The starting design was an 89-residue minibinder that lay with its second and third helices against a largely helical surface of its target, a DUF1484 family protein from Enterobacterales. All structures and effects on binding described here were computed, and none was measured in an experiment.

Target sequence: MTDTHATPADSTITIFRDLIASLPFAQLDDIQLCDLGAIAAESVEGLCHGLHYLGDTLQNDVELPQESLSQLGACLNATAHLIPALLEMCEQAERHVRTVTTVSDAPFTTQ

Starting binder sequence: MLKKLIKILKKLLKELKEFEASNELIKALIKIGITIFKAVIKIFESIADGDGDDDDDDVEKLFKGFKKFFKNFKKLLKRLDFILEKNKQ

Predicted starting complex, target first:
């Protein structure tokens, strides 16, 4: 049953996404879900803006010492683990919000 | 003005390090945030050290993006911690 985790372990960037997916989002009301989703989306945007300007910096012939390159690598690795988790929070919020489409009928179109 | 921006980032890093969480997922997310913070601070220090034309729009745009991320990330951690504390009981 519990193999030695022989899966390639190379695709670890989904670990935090999967943990987020297991959280009890059904216990949140719509206001909490919308707030959570908005904050997660804004976090991704800020991170992507930062990544964009780091990339521009590297393309402008900036030579970084090896120590700074190692830190950049750590930043990229950490970011790769974080973005899927943030996007999962957005998806879970959308999935659990109840005011958009409904399970019952749709009498709101009687106008 | 780069030194001022670096000080602000170090202050935000200290706030993240002081965030106390009981849940292991939240602790791991804090560690990821700390790793990003340290790397961003180091990159800013390299920029301040190296180019000599340091006070233009590029530096401020870089700072703005990461500052927005860290503020929102801290809010996110508070919300997740609250949800998880309710579940622990």
């Amino acid at each position: 049953m519990t193999d030695t985790h022989a899966t390639p372990a190379d695709s670890t960037i989904t670990i935090f996404r999967d943990l987020i997916a297991s959280l009890p989002f059904a216990q949140l009301d719509d206001i909490q879900l919308c707030d959570l989703g908005a904050i997660a989306a804004e976090s991704v945007e800020g991170l992507c803006h930062g990544l964009h300007y780091l990339g521009d910096t590297l393309q402008n012939d900036v030579e970084l010492p090896q120590e700074s390159l190692s830190q950049l690598g750590a930043c990229l690795n950490a970011t790769a683990h974080l973005i899927p988790a943030l996007l999962e929070m957005c998806e879970q919020a959308e999935r659990h919000v109840r005011t958009v489409t409904t399970v019952s009928d749709a009498p709101f179109t009687t106008q | 003005m780069l030194k001022k921006l670096i000080k602000i980032l170090k202050k935000l890093l200290k706030e993240l390090k002081e965030f106390e969480a009981s849940n292991e997922l939240i602790k791991a997310l804090i560690k990821i945030g700390i790793t990003i913070f340290k790397a961003v601070i180091k990159i800013f220090e390299s920029i301040a050290d190296g180019d000599g034309d340091d006070d233009d729009d590029d530096v401020e745009k870089l700072f703005k993006g990461f500052k927005k991320f860290f503020k929102n990330f801290k809010k996110l951690l508070k919300r997740l911690d609250f949800i998880l504390e309710k579940n622990k009981q």

Along binder helix 2, Leu25, Ala28 and Ile32 gathered around target Phe16, while Thr35, Ile36 and Ala39 followed the target helix from Gln71 to Ala78. Binder Lys42 formed a salt bridge with target Glu67, and binder Ser46 a hydrogen bond with target Ser68.

Helix 3 set Leu62, Phe66, Phe69 and Asn72 along the target stretch between Ser43 and Leu54. Further on, binder Leu76 and Leu80 met target Met89, binder Arg79 paired with target Asp35, and binder Ile83 rested on target Leu28. Each trial made one or more swaps in the baseline, meaning the best binder design up to that point.

## Trial 1: p.Phe66Asp

Predicted affinity fell with p.Phe66Asp. The phenylalanine on helix 3 had covered target Gly50, whose lack of a side chain leaves room for a ring to approach the backbone. The aspartate variant could not be placed reliably, so its contacts were unknown, but a short, charged group was probably a poor cover for this surface.

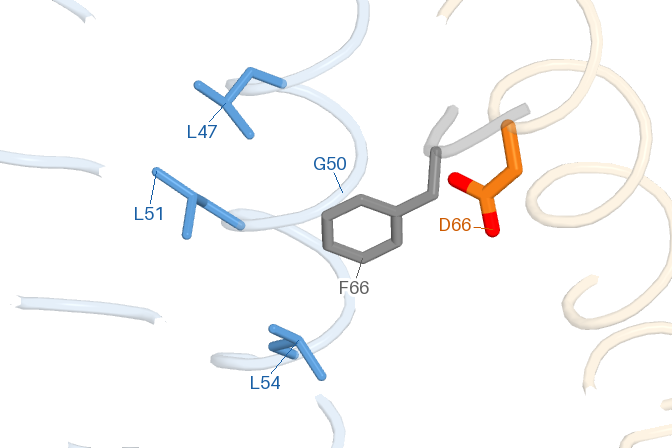
The p.Phe66Asp variant is laid onto the baseline pose near target Leu47, Gly50, Leu51 and Leu54, with the old side chain gray, the new one orange and target residues blue. Here and below, any dashes link polar atoms that lie close in one sampled model; the text follows the consensus of the predictions, so the two can differ.

## Trial 2: p.Gly65Ile

The p.Gly65Ile variant ranked lower than the baseline. Binder Gly65, on helix 3, had only grazed target Gly46, His49 and Gly50, and no dependable binding arrangement emerged with isoleucine. With glycines facing each other, the helices may have been too close to admit a branched side chain.

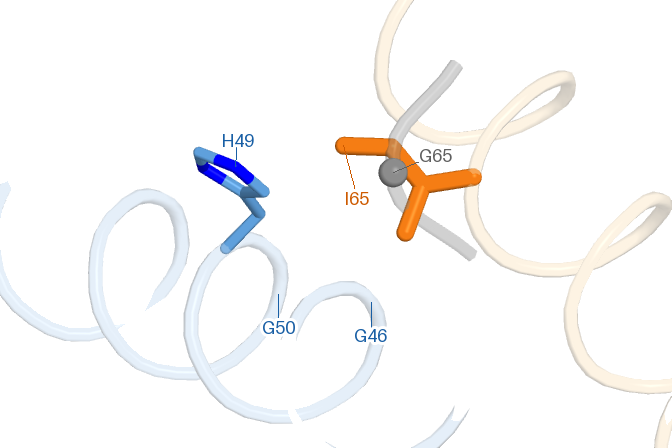
The p.Gly65Ile swap is shown beside target Gly46, His49 and Gly50.

## Trial 3: p.Leu76Asn

With p.Leu76Asn, predicted affinity fell. The leucine had projected from helix 3 into a nonpolar patch formed by target Leu36, Ile39 and Met89. The variant's position on the target was uncertain, but burying an amide among side chains that offer it little hydrogen bonding was a likely cost.

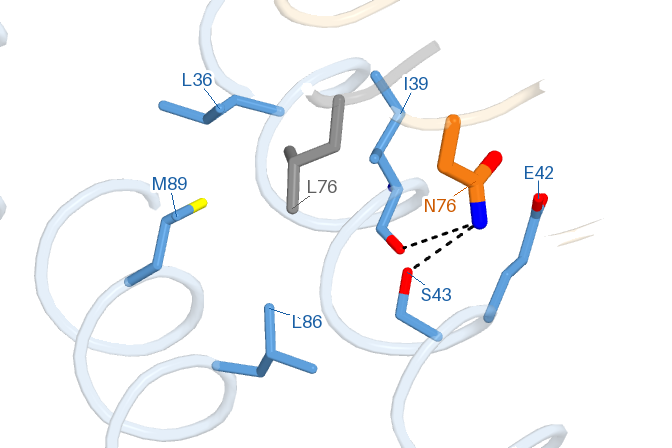
Target Leu36, Ile39, Leu86 and Met89 are drawn around p.Leu76Asn.

## Trial 4: p.Leu80Gln

The design carrying p.Leu80Gln ranked lower. Binder Leu80, one turn further along helix 3, had leaned on target Met89. The glutamine variant gave no trustworthy model of the complex, leaving only the inference that a polar group suited this methionine less well than a hydrocarbon did.

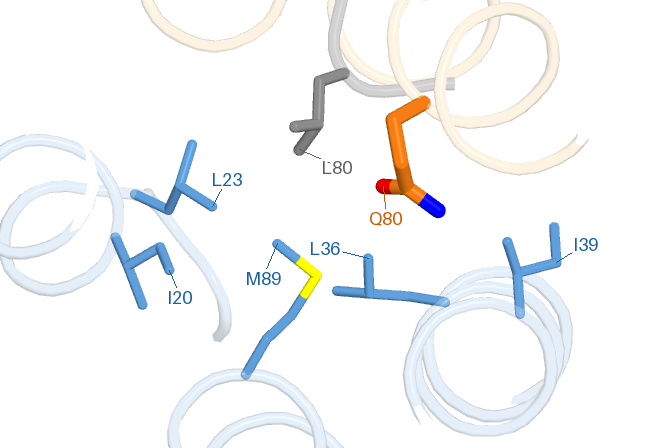
The p.Leu80Gln site appears with target Leu23, Leu36, Ile39 and Met89.

## Trial 5: p.Ala28Trp/p.Ala39Asn

Predicted affinity fell for the pair p.Ala28Trp/p.Ala39Asn. On helix 2, binder Ala28 had touched target Phe16, and binder Ala39 had sat against target Gln71 and Cys75. How the variant would dock was unresolved. Either larger side chain could have crowded a close approach, and their separate effects could not be told apart.

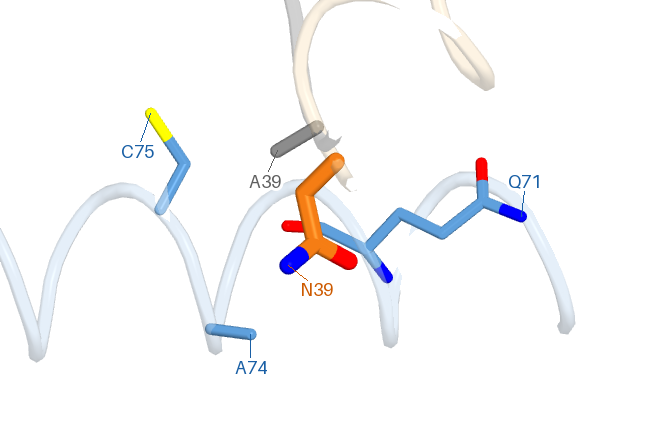
The p.Ala39Asn swap is shown with target Gln71, Ala74 and Cys75.

## Trial 6: p.Leu76Glu

The p.Leu76Glu design ranked lower than the baseline, which was still the starting sequence. No reliable placement showed what became of the leucine's contacts with target Leu36, Ile39 and Met89. Taken with the asparagine result, this suggested that the patch disfavored polar side chains, whether neutral or negatively charged.

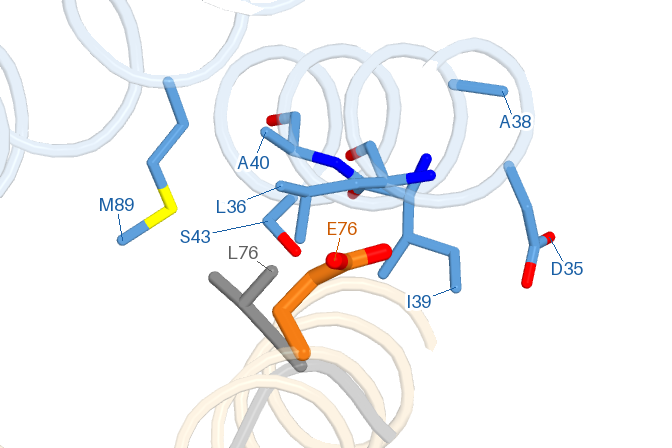
The p.Leu76Glu variant is overlaid on the baseline pose beside target Asp35, Leu36, Ile39 and Met89.

## Trial 7: p.Lys42Ala

Predicted affinity rose with p.Lys42Ala, and the variant became the baseline. The lysine on helix 2 had formed a salt bridge with target Glu67 and touched target Gln71, whereas alanine kept only the Gln71 contact. The ion pair may not have repaid the cost of immobilizing a flexible lysine and stripping water from the charges. Alanine also favors helix formation, which could have helped.

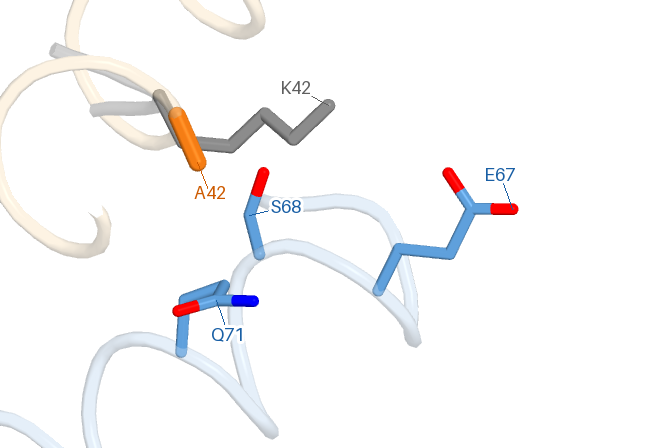
Target Glu67, Ser68 and Gln71 are drawn next to p.Lys42Ala.

## Trial 8: p.Asn72Ala

The p.Asn72Ala variant ranked far higher and was carried forward. Asparagine on helix 3 had rested on target Ser43, while alanine contacted both Glu42 and Ser43. The backbone of neighboring binder Phe73 also gained a hydrogen bond to that serine. A smaller residue reaching more of the target suggested that the asparagine had held the helices apart.

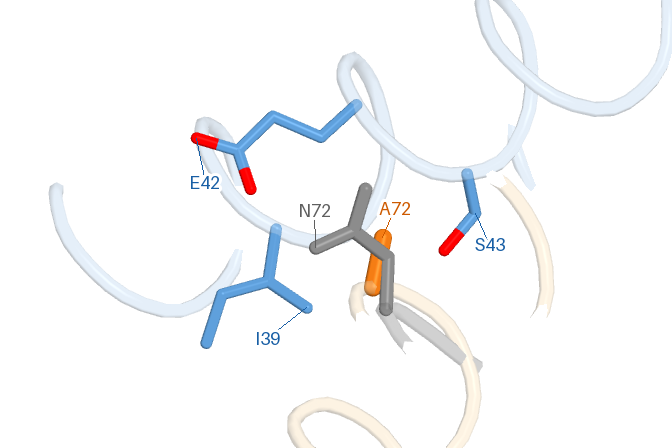
The p.Asn72Ala swap is shown against target Ile39, Glu42 and Ser43.

## Trial 9: p.Ile83Ala

Predicted affinity fell sharply with p.Ile83Ala. Near the end of helix 3, alanine still touched target Leu28 as isoleucine had, while the distant binder Lys68 lost contact with target Gly46. The smaller side chain presumably buried less nonpolar surface and may have let the helix shift, although the contacts did not fully explain so large a fall.

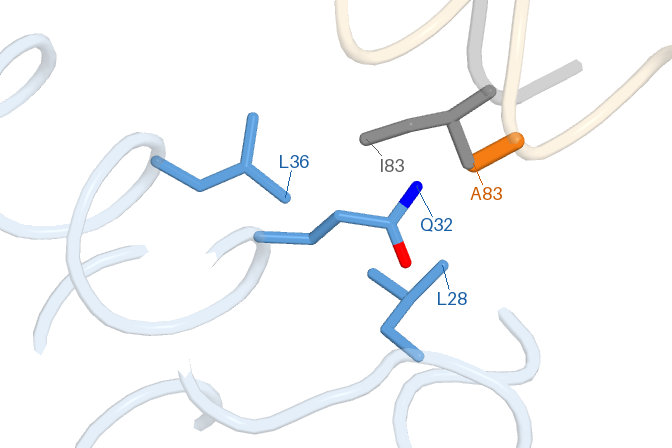
The p.Ile83Ala site appears with target Leu28, Gln32 and Leu36.

## Trial 10: p.Arg79Met

After p.Arg79Met, the design ranked lower. The arginine on helix 3 had lain along target Asp35 and Ile39, pairing its charge with the aspartate. Methionine instead touched target Gln32, Asp35 and Leu36, and binder Leu80 lost its contact with target Leu36. The new packing apparently did not make up for the salt bridge and the Ile39 contact.

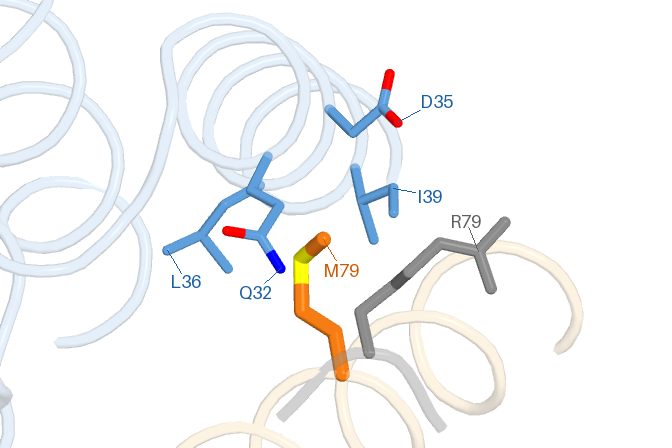
Target Gln32, Asp35, Leu36 and Ile39 are drawn around p.Arg79Met.

## Trial 11: p.Leu62Met/p.Lys68Arg

Predicted affinity rose with p.Leu62Met/p.Lys68Arg, and both helix 3 swaps entered the baseline. Methionine kept the leucine's contacts with target Tyr53 and Leu54 and extended to Thr57. The lysine had touched target Glu45 and Gly46, forming a salt bridge with Glu45. Arginine retained these and added a salt bridge to target Glu42 and a hydrogen bond to target His49, as its broad guanidinium group can serve several partners.

Elsewhere, binder Phe66 gained target Leu51, binder Leu80 lost target Leu36, and binder Asp58 came near the like-charged target Asp56. The longer reach of either new side chain could have explained the rise, but neither was tested alone.

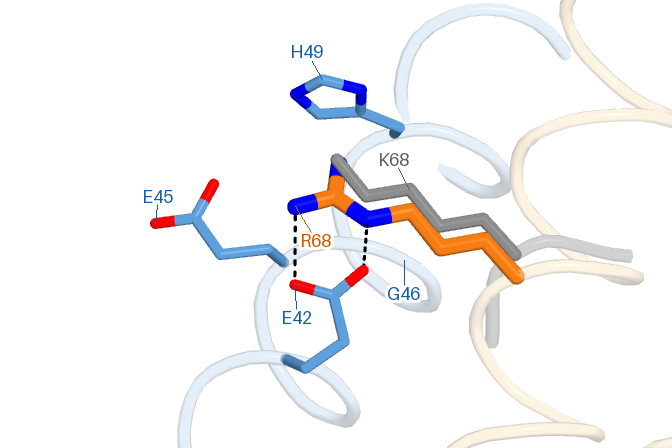
The p.Lys68Arg swap is shown with target Glu42, Glu45, Gly46 and His49.

## Trial 12: p.Ile36Lys/p.Phe69Val

The p.Ile36Lys/p.Phe69Val variant ranked far lower. Ile36 on binder helix 2 had covered target Ala78, and Phe69 on binder helix 3 had spanned target Ser43, Gly46, Leu47 and Leu82. The modelling did not settle on a credible complex for the variant. A charge in this largely nonpolar center, a cavity left by the ring, or both could have been responsible.

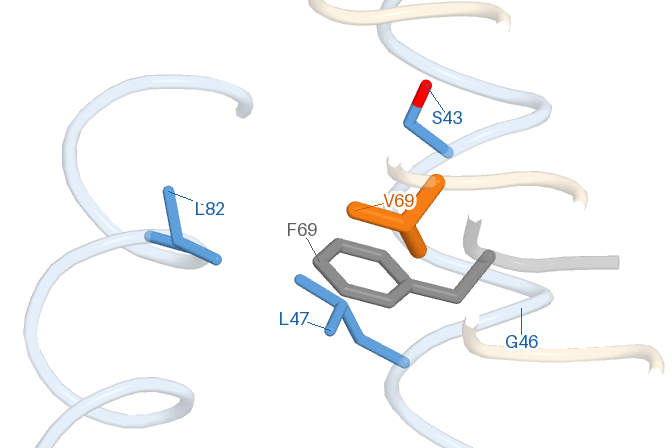
The p.Phe69Val site appears among target Ser43, Gly46, Leu47 and Leu82.

## Trial 13: p.Lys61Met

Predicted affinity was essentially unchanged by p.Lys61Met, and the swap was not kept. Both side chains reached from helix 3 to target Tyr53, suggesting that methionine could stand in for the nonpolar stem of lysine. Binder Arg68 lost its hydrogen bond to target His49 without an evident net penalty.

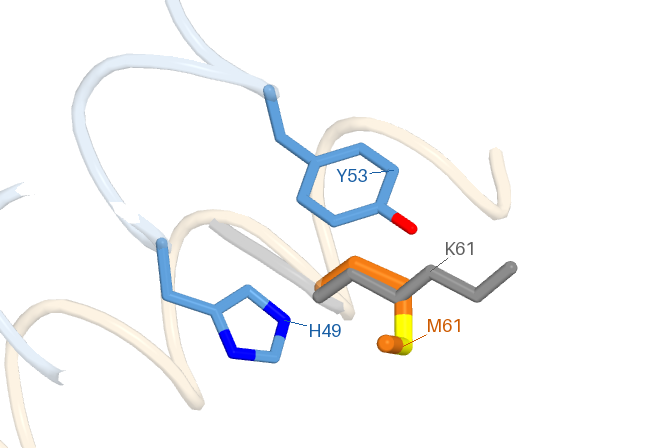
Target His49 and Tyr53 are drawn beside p.Lys61Met.

## Trial 14: p.Ile36Leu/p.Asp58Ile

The pair p.Ile36Leu/p.Asp58Ile ranked about level with the baseline and was set aside. Leucine on helix 2 kept target Ala78 and added Cys75. On helix 3, isoleucine removed the negative charge near target Asp56 and contacted target Tyr53, Asp56 and Thr57.

Binder Leu29 and Ala39 gained target Phe16 and Ala74, respectively. However, binder Thr35 lost target Ala74 and Ala78, and binder Phe69 lost target Leu82, so gains and losses may have cancelled.

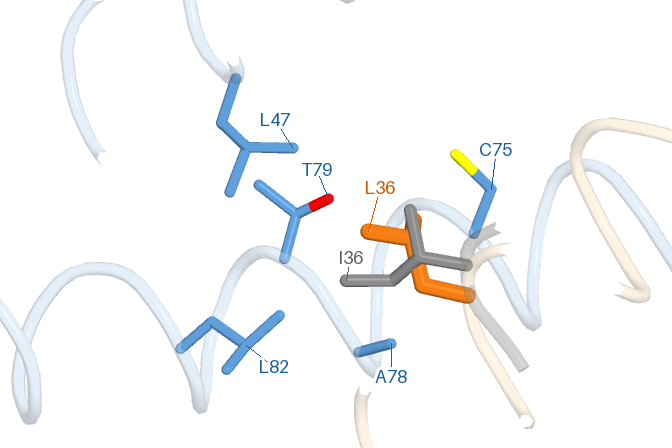
The p.Ile36Leu swap is shown with target Leu47, Cys75, Ala78 and Leu82.

## Trial 15: p.Leu76Phe

With p.Leu76Phe, predicted affinity held roughly steady, and leucine was retained. In this baseline the leucine touched target Ile39 and Met89, while the ring also reached Leu36, Ala40 and Leu86. Set against the asparagine and glutamate variants, this implied that nonpolar character mattered here and that extra bulk brought no clear benefit.

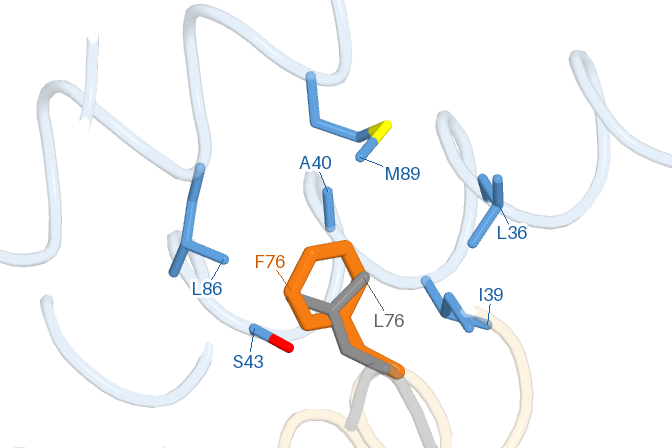
Target Leu36, Ile39, Ala40, Leu86 and Met89 are drawn around p.Leu76Phe.

## Trial 16: p.Ile32Leu/p.Asp55Leu

The design with p.Ile32Leu/p.Asp55Leu ranked higher and became the baseline. Leu32 on binder helix 2 preserved the isoleucine's contacts with target Phe16, Ala78 and Leu82 and added His81, while binder Leu29 gained target Phe16. Position 55, in a binder loop, made no consistent contact with the target before or after. A better fit of leucine's differently branched side chain was a plausible cause, but an indirect effect of removing the loop charge could not be excluded.

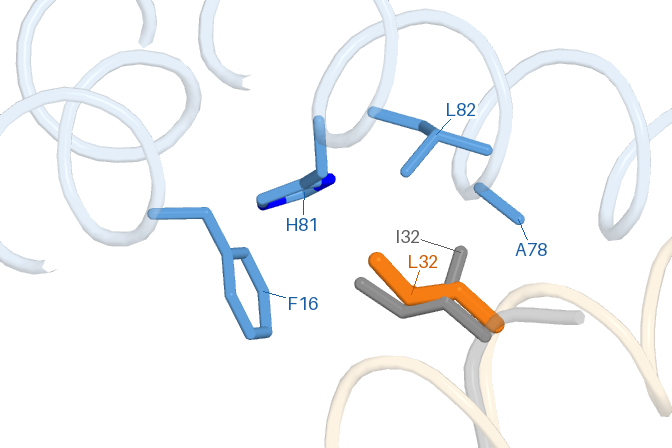
The p.Ile32Leu site appears with target Phe16, Ala78, His81 and Leu82.

## Trial 17: p.Ile43Val/p.Lys75Arg

The ranking hardly moved with p.Ile43Val/p.Lys75Arg, and neither swap was adopted. Valine on helix 2 maintained the isoleucine's contact with target Leu54. Arginine on helix 3 stayed against target Ile39 and added a salt bridge to target Asp35. That aspartate was already paired with binder Arg79, so another partner may have added little, or the smaller valine may have offset a gain.

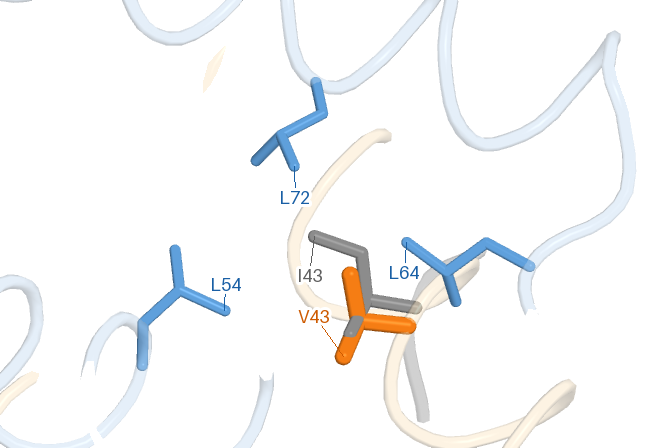
The p.Ile43Val swap is shown near target Leu54, Leu64 and Leu72.

## Trial 18: p.Leu29Trp

Predicted affinity fell when p.Leu29Trp was introduced. The leucine on helix 2 had touched only target Phe16, whereas tryptophan also reached Leu19, Leu82, Ala85, Leu86 and Met89. Binder Ile36 gained target Leu47, and binder Leu80 gained target Leu23. However, binder Leu25 lost target Phe16 and Leu23 and met Asp18 instead. The bulky indole appeared to displace this neighbor from its nonpolar site, which may have outweighed the added packing.

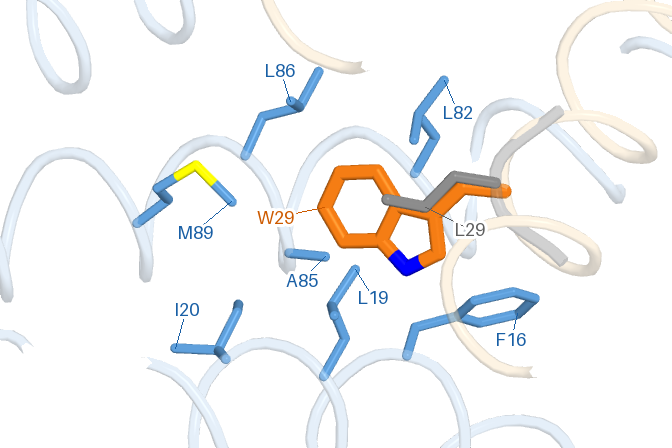
Target Phe16, Leu19, Leu82, Ala85, Leu86 and Met89 are drawn around p.Leu29Trp.

## Trial 19: p.Asp58Ile

On its own, p.Asp58Ile ranked about the same as the baseline and was not kept. The aspartate had touched target Tyr53 and sat close to the negative charge of target Asp56. Isoleucine lay against target Tyr53, Asp56 and Thr57, while binder Leu84 and Asn87 gained target Leu23 and Pro24, respectively. The flat result suggested that the repulsion had cost little, perhaps because water screened it at the interface edge.

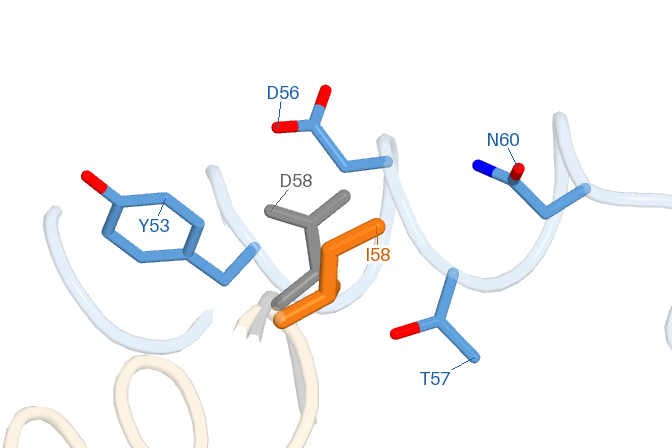
The p.Asp58Ile swap is shown with target Tyr53, Asp56, Thr57 and Asn60.

## The final design

The best design came from trial 16 and ranked far higher than the start, with a confidently predicted interface. It carried p.Ile32Leu/p.Lys42Ala/p.Asp55Leu/p.Leu62Met/p.Lys68Arg/p.Asn72Ala.

Final binder sequence: MLKKLIKILKKLLKELKEFEASNELIKALIKLGITIFKAVIAIFESIADGDGDDLDDDVEKMFKGFKRFFKAFKKLLKRLDFILEKNKQ

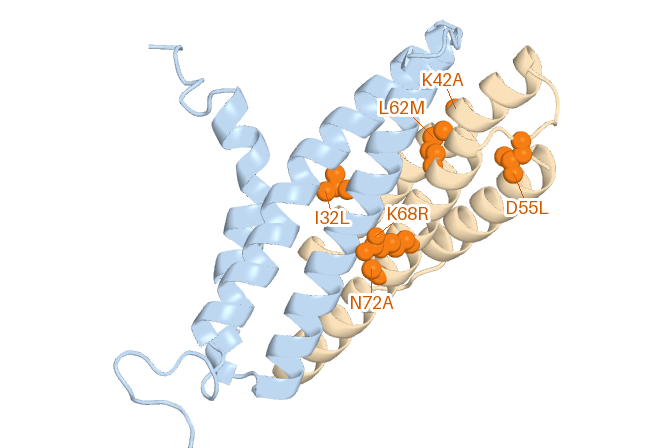
The whole final complex is shown with the target pale blue, the binder pale orange and the side chains that differ from the start as orange spheres.

## What the predictions favored

The predictions favored a nonpolar face spread over two binder helices. On helix 3, this meant Phe66 over target Gly50, Phe69 against target Leu47 and Leu82, leucine or phenylalanine at position 76 by target Ile39 and Met89, Leu80 on that same methionine, and the bulk of Ile83 against target Leu28. On helix 2, Leu25, Leu29, Leu32 and Ile36 together covered the surface around target Phe16 and Ala78.

Small binder residues were favored at several sites. Alanine at position 72, opposite target Ser43, gave the clearest rise in predicted affinity. Alanine also ranked above lysine at position 42, and glycine above isoleucine at position 65. Positive charge suited binder position 79, opposite target Asp35. Binder Arg68, facing target Glu42 and Glu45, was favored as part of a pair with binder Met62.

The predictions argued against polar replacements at binder positions 66, 76 and 80, alanine at 83, methionine at 79 and tryptophan at 29. They also disfavored enlarging binder Ala28 and Ala39 together, or combining lysine at 36 with valine at 69. Added contacts alone did not reliably raise predicted affinity, and the favored side chains appeared to be those that fitted the available space while leaving their neighbors well seated.